The binder covered one face of a β-sheet, with its flanking loops, on a histidine kinase/HSP90-like ATPase domain-containing protein from Streptomycetaceae. This surface mixed exposed nonpolar side chains with charged and polar ones.

Target sequence: MIEQPPPVQPLGATWARWSVDVQQEDGVTRLRGYVRRKLTEWEYPEDAEQAFVVCLLVTELVGNALRHGKPILDMVDLLIWSSGGTVAVIVSDASPVGPTLTEAGDTDESGRGLALTVASSTACGWCRNRSGKSIWATVGPEPLTQAEHRLGDLTAARAS

Starting binder, a 63-residue helical miniprotein: MSEREKWELIVLLDHYASYETAEDALKIIEQILESADEEFKEFLEKGREFIKENPEEFEELIR

Modelled complex:
Amino acid sequence: MIEQPPPVQPLGATWARWSVDVQQEDGVTRLRGYVRRKLTEWEYPEDAEQAFVVCLLVTELVGNALRHGKPILDMVDLLIWSSGGTVAVIVSDASPVGPTLTEAGDTDESGRGLALTVASSTACGWCRNRSGKSIWATVGPEPLTQAEHRLGDLTAARAS
Amino acid sequence: MSEREKWELIVLLDHYASYETAEDALKIIEQILESADEEFKEFLEKGREFIKENPEEFEELIR
Repeated sequence: MIEQPPPVQPLGATWARWSVDVQQEDGVTRLRGYVRRKLTEWEYPEDAEQAFVVCLLVTELVGNALRHGKPILDMVDLLIWSSGGTVAVIVSDASPVGPTLTEAGDTDESGRGLALTVASSTACGWCRNRSGKSIWATVGPEPLTQAEHRLGDLTAARAS
Repeated sequence: MSEREKWELIVLLDHYASYETAEDALKIIEQILESADEEFKEFLEKGREFIKENPEEFEELIR
């Protein structure tokens, strides 16, 4: 999995976020349910392959963070956004340790979830940030370049 | 705002845009608020007030 930041959220994208404590046993199940509800509100058909893949990615990435990303704060954050037919899934935790993936899942190491992420997403990656790390994936076409440019311009256009 | 909430706020802001000051973070929050569903607005408003009232503490957290 390549160390690369996620696509910048386009200005005006619909979005949702949630967090769960790593000690919360039903965290993956709850987050997947919240995501399914939001995808329906965003008018993705419930029986569409894209919605199925997004829910799969949430399950694998959040589950991985809860099992392996044991952070100092014991929190996992899930952000999703949608724009132009693309859904992005970003899972963050407080551990700066990147994912260990050598491609194809090894049955001994149980890397199956991350390998499935690489195989099922349009693009994926991870990045270290000041608060820990994020692992991300997208489903659908690449986000609009002009929207990404506008978000960058907001930070560049700050007043002194 | 709890330590957990401060972490969540910074994660969200860092994903949305790059910033180095409390003033720029406040601009980013205003943009995020324009697209926020009602259920997320309370969190963002709490974050906005934290930054307004504690800009130096916030800037220490993001260094």

All structures were computed, and each effect on binding was judged from a prediction model's assessment of the interface rather than measured. Each variant was made from, and compared with, the parent sequence, meaning the best design up to that point.

## Variant 1: I62L

The binder's Ile62, in helix 4, lay against target Arg130 and hydrogen-bonded to it through the backbone. When I62L was modeled, the complex was essentially unaffected, and Ile62 was retained. Leucine lost the hydrogen bond but kept the packing, suggesting that a similar aliphatic side chain could serve.

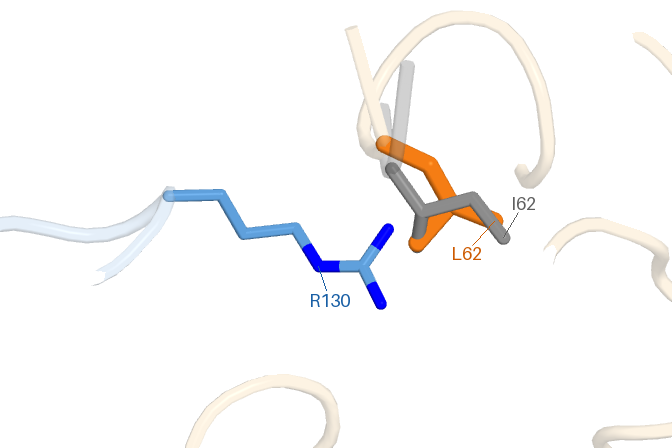
I62L beside target Arg130, with the old side chain gray, the new one orange and target residues blue. In every panel, a dashed line is a polar contact in that particular model; the text follows the consensus of the predictions, so the two can differ.

## Variant 2: L12I and Q31M

In the binder, Leu12 of helix 1 grazed target Arg17 and Leu79, while Gln31 of helix 2 rested on target Leu154. The variant's predicted affinity sank far below that of the parent sequence. No reliable binding arrangement emerged. Branching at isoleucine's β-carbon may have strained the helix, but neither mutation was tested alone.

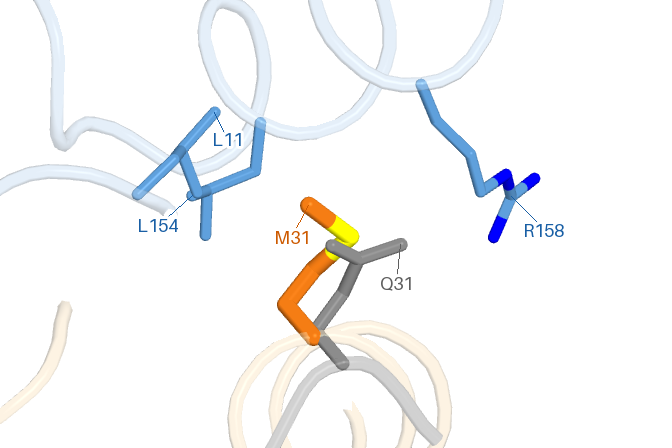
Q31M with target Leu11, Leu154 and Arg158.

## Variant 3: E8R

The binder's Glu8, in helix 1, formed a salt bridge with target Arg17 and a hydrogen bond with target Ser19. E8R was evaluated for its effect on binding, and the computational call was strongly unfavorable. The binder could not be placed with confidence, probably because charge reversal turned attraction to Arg17 into repulsion.

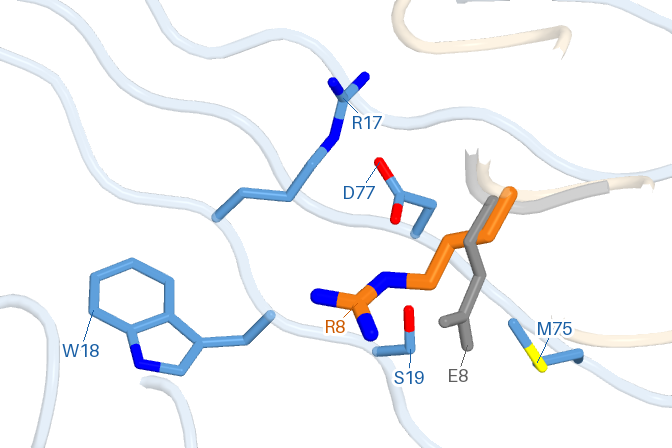
E8R with target Arg17, Ser19 and Asp77.

## Variant 4: I32M and S35T

On binder helix 2, Ile32 packed against target Trp15 and Ser35 hydrogen-bonded to it. With I32M and S35T, the binder was predicted to bind more avidly, and this became the parent sequence. Met32 kept the packing, Thr35 only brushed the ring, and binder His15 gained hydrogen bonds to target Ser92 and Ser134. Flexible methionine may have fitted the indole better, although either mutation could have been responsible.

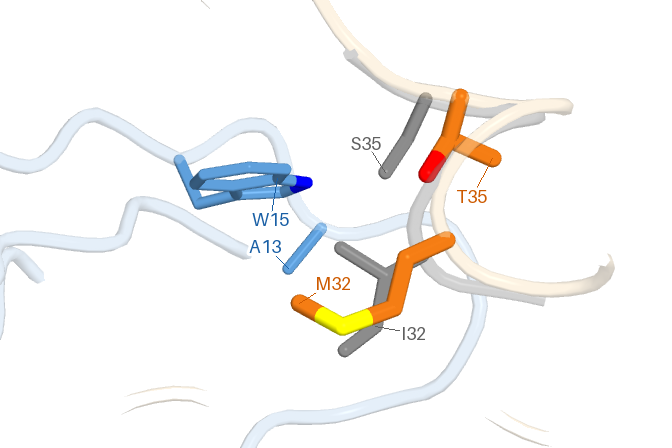
I32M and S35T with target Ala13 and Trp15.

## Variant 5: R4K and H15N

On binder helix 1, Arg4 paired with target Asp21 and touched Met75; binder His15 contacted target Leu79, Ile90, Ser92 and Ser134. The variant's computed affinity came out ahead, and both mutations were carried forward. Lys4 preserved the salt bridge and the Met75 contact, while Asn15 kept only Leu79. The contacts did not explain the gain, which could not be assigned to either mutation.

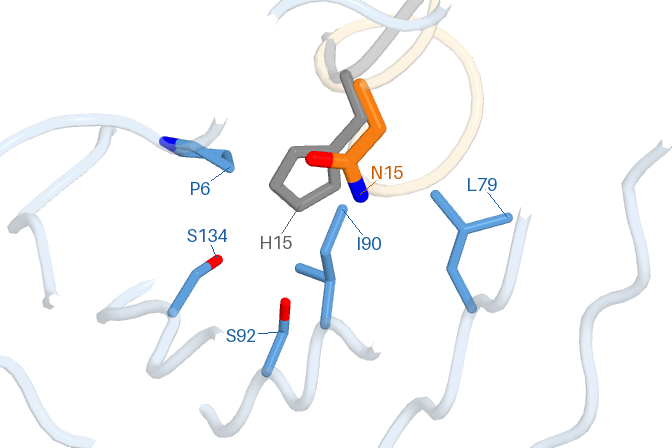
H15N with target Leu79, Ile90, Ser92 and Ser134.

## Variant 6: W7Y

The binder's Trp7, in helix 1, nestled among target Leu73, Met75, Asp77, Ser92, Asp93 and Ser131, hydrogen-bonding to the Ser131 backbone. In the model, the W7Y form performed far worse than the parent sequence. Tyrosine retained only Leu73, suggesting that its smaller ring could neither fill the site nor reproduce the indole's hydrogen bond.

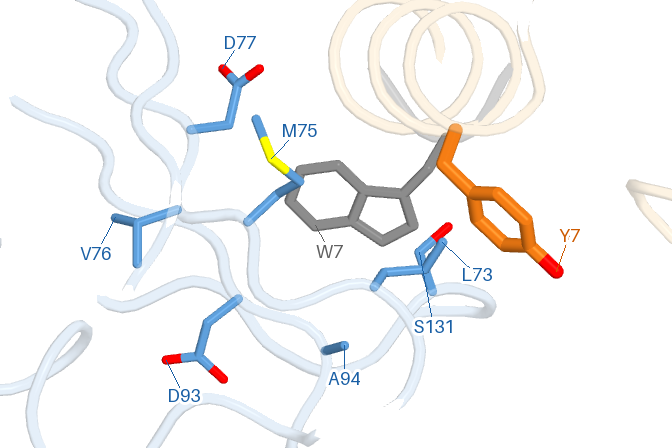
W7Y with target Leu73, Met75, Asp77 and Ser131.

## Variant 7: I62N

Binder Ile62 still lay against target Arg130. When I62N was modeled, the complex was greatly destabilized. Asparagine kept both the packing and the backbone hydrogen bond, so lost contacts were no explanation. Since leucine had been tolerated, the position may need a nonpolar side chain, perhaps for the binder's own fold.

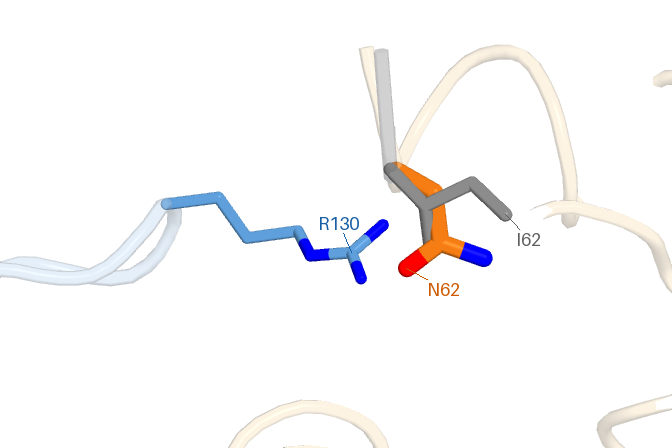
I62N with target Arg130.

## Variant 8: F40N

The binder's Phe40, in helix 3, covered target Trp15, Ala16 and Arg17. The F40N variant's predicted affinity rose above that of the parent sequence, which it replaced. Asn40 still touched Trp15 and now hydrogen-bonded to Arg17, so a small polar group may have suited this partly charged patch. Nearby, binder Asp37 lost a like-charge approach to target Glu41, and binder Glu39 lost its salt bridge to target Lys38.

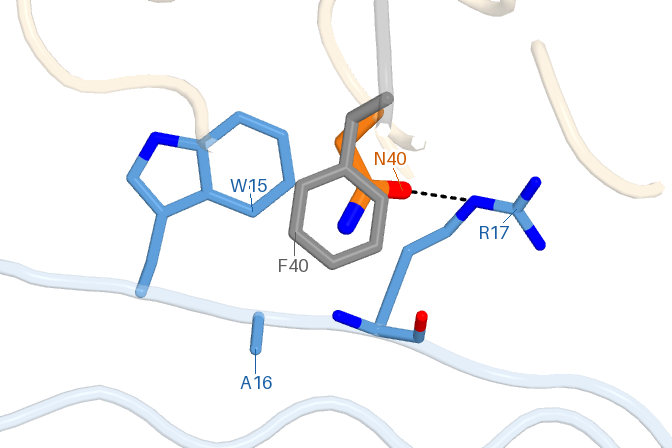
F40N with target Trp15, Ala16 and Arg17.

## Variant 9: D14Q and L44V

Binder Asp14, in helix 1, formed a salt bridge with target Arg130, and binder Leu44, in helix 3, leaned on target Trp15. The computed verdict on D14Q with L44V was strongly unfavorable. Gln14 hydrogen-bonded to target Asn129 and Ser131 instead, Val44 still reached Trp15, and binder Asn40 lost its hydrogen bond. Both the missing charge and the shorter nonpolar side chain could have contributed.

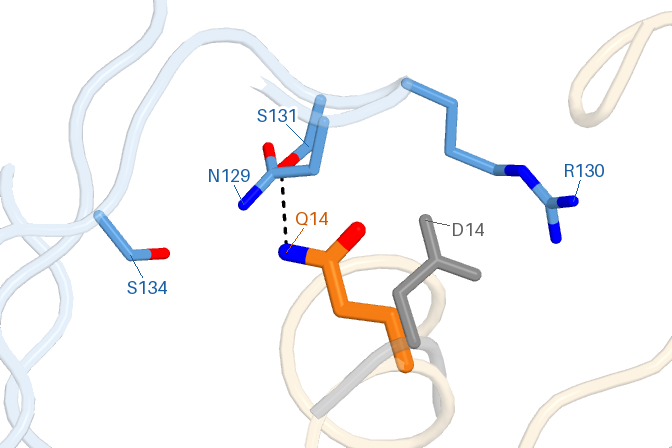
D14Q with target Asn129, Arg130 and Ser131.

## Variant 10: A36F and R63K

Ala36, in a binder loop, sat against target Trp15, while the binder's terminal Arg63 skimmed target Arg130. With A36F and R63K, the binder was expected to bind far less avidly. Both new residues kept the same partners, leaving the result unexplained, although phenylalanine may have crowded a space suited to alanine.

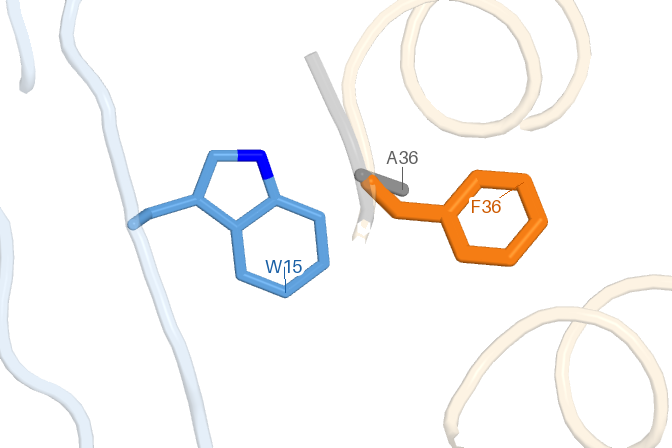
A36F with target Trp15.

## Variant 11: Q31E

Binder Gln31 now made only glancing contact with target Leu11, Asp153 and Leu154. The predicted affinity of Q31E, set against the parent sequence, came out even, and glutamine stayed. Glu31 settled against Leu11; this peripheral site apparently tolerated a charged side chain of similar shape.

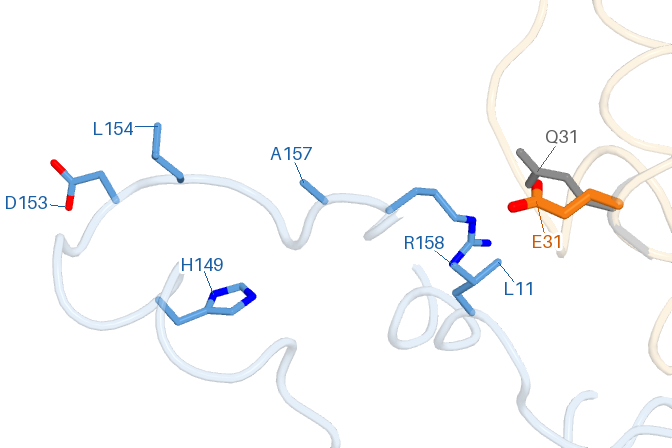
Q31E with target Leu11, Asp153 and Leu154.

## Variant 12: W7F and A36N

Binder Trp7 occupied its site around target Met75 and Ser131, and binder Ala36 touched target Trp15. The modeled W7F and A36N form performed far worse than the parent sequence. Phe7 lost target Asp77, Ala94 and the hydrogen bond, which a phenyl ring cannot donate, while Asn36 found no lasting partner. Either loss may have mattered.

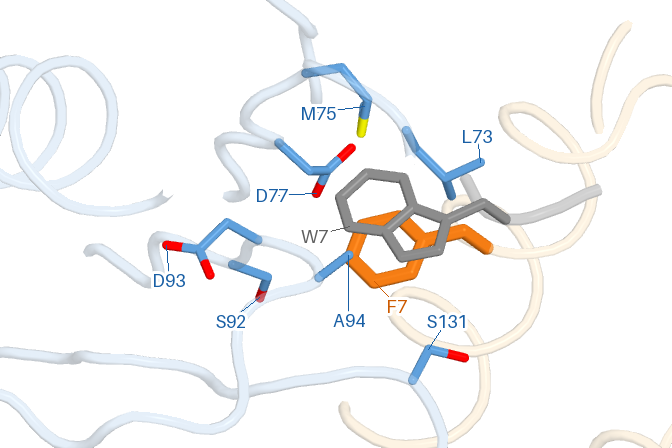
W7F with target Met75, Asp77, Ala94 and Ser131.

## Variant 13: K4M and N40R

Binder Lys4 paired with target Asp21, and binder Asn40 hydrogen-bonded to target Arg17. When K4M and N40R were modeled, the complex was severely destabilized. No dependable placement was found. Removing a salt bridge and setting a positive charge beside Arg17 were both plausible causes.

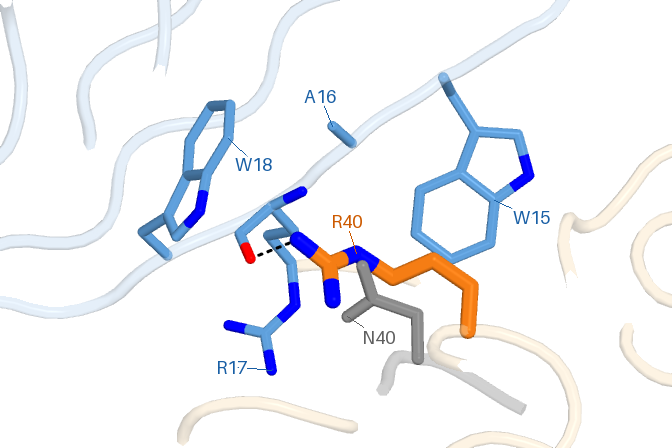
N40R with target Trp15, Ala16, Arg17 and Trp18.

## Variant 14: W7Y and F43Y

Binder Trp7 hydrogen-bonded to target Ser131, while Phe43, in binder helix 3, lay against target Arg17. W7Y and F43Y were evaluated together, and the prediction was strongly unfavorable. Tyr43 kept its contact, but Tyr7 lost the hydrogen bond and much of the packing. Given its earlier result alone, W7Y probably sufficed to explain the decline.

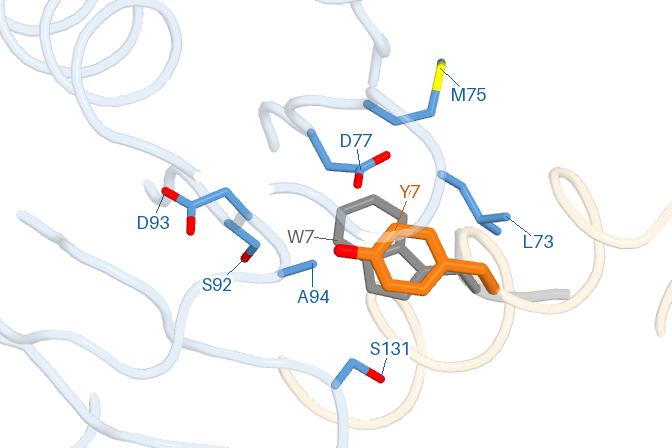
W7Y with target Leu73, Met75, Ser92 and Ser131.

## Variant 15: E8L and L44K

Binder Glu8 engaged target Arg17 and Ser19, and binder Leu44 touched target Trp15. With E8L and L44K, the binder was predicted to bind much less avidly. Its position on the target became uncertain. As with E8R, losing the carboxylate was a likely cause, though lysine also brought charge into a nonpolar cluster.

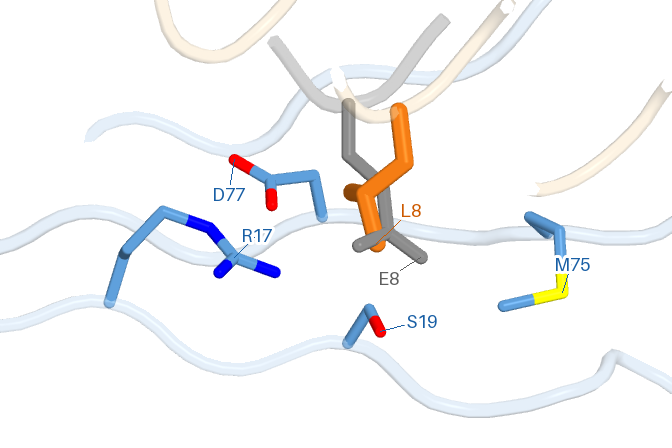
E8L with target Arg17, Ser19, Met75 and Asp77.

## Variant 16: W7G and V11S

Binder Trp7 and Val11, a helical turn apart, both packed against target Asp77. The variant's computed affinity came out far behind that of the parent sequence. Gly7 made no stable contact, while Ser11 hydrogen-bonded to Asp77. That bond presumably could not repay the lost packing, and glycine may also have loosened the helix.

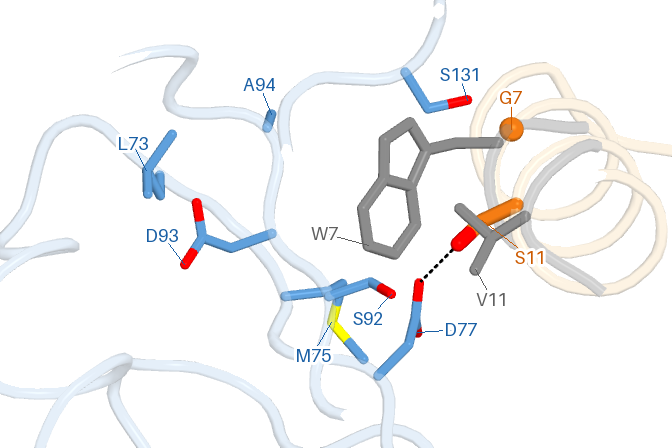
W7G and V11S with target Met75, Asp77 and Ser131.

## Variant 17: W7E and D14E

Binder Trp7 lay beside target Asp77 and Asp93, and binder Asp14 paired with target Arg130. In the prediction, the W7E and D14E form performed far worse than the parent sequence. Glu14 kept the salt bridge, whereas Glu7 made no persistent contact. An acid probably suited this already acidic site poorly, although the mutations were not separated.

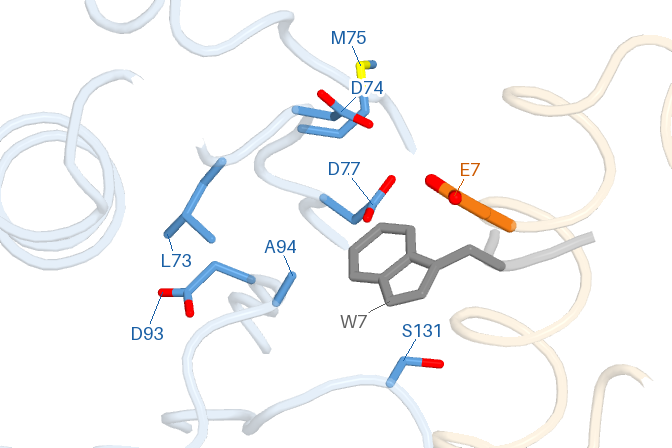
W7E with target Met75, Asp77, Asp93 and Ser131.

## Variant 18: V11S

Binder Val11, which rested on target Asp77, was now mutated alone. When V11S was modeled, the complex was destabilized. Ser11 only grazed target Asp77, Ser92 and Ser131, and binder Asn15 exchanged target Leu79 for hydrogen bonds to Ser92 and Ser134. Valine's bulk probably supplied packing that serine could not.

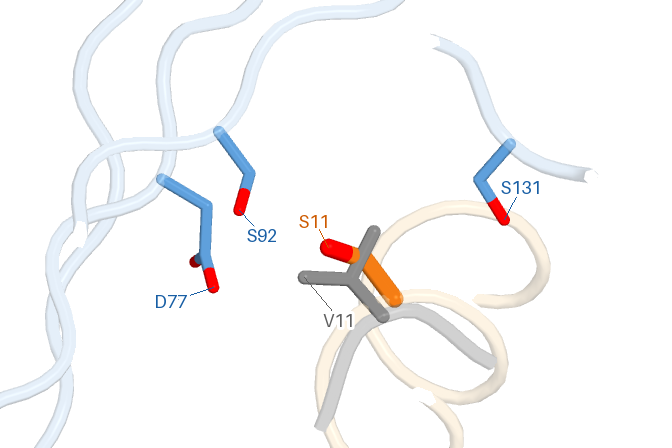
V11S with target Asp77, Ser92 and Ser131.

## What the target wants from a binder

The best design was variant 8, which carried R4K, H15N, I32M, S35T and F40N. Its interface was confidently predicted and ranked far above that of the starting binder.

Final sequence: MSEKEKWELIVLLDNYASYETAEDALKIIEQMLETADEENKEFLEKGREFIKENPEEFEELIR

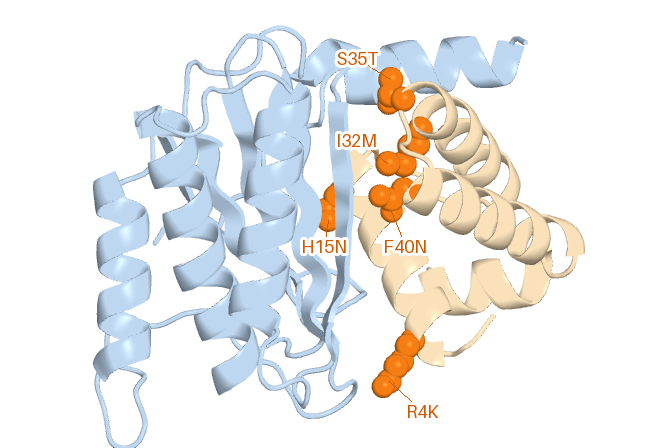
The final complex, with the target pale blue, the binder pale orange and side chains differing from the start as orange spheres.

The predictions favored an interface built on binder helix 1, with tryptophan at position 7 and valine beside it at 11. Around them lay complementary charges: binder Lys4, Glu8 and Asp14 faced target Asp21, Arg17 and Arg130, respectively. A second patch gathered the binder's nonpolar Met32, Ala36 and Leu44 around target Trp15, with binder Thr35 hydrogen-bonding to that ring in the final model and binder Asn40 to target Arg17. Binder position 62 accepted isoleucine or leucine, and position 31 glutamine or glutamate.

The predictions argued against replacing binder Trp7, reversing the charge of Glu8, or putting small polar residues at 11 or 62. Evidence against removing the charges at 4 and 14, enlarging 36, placing arginine at 40, or shortening or charging 44 was less certain, because it came only from paired mutations.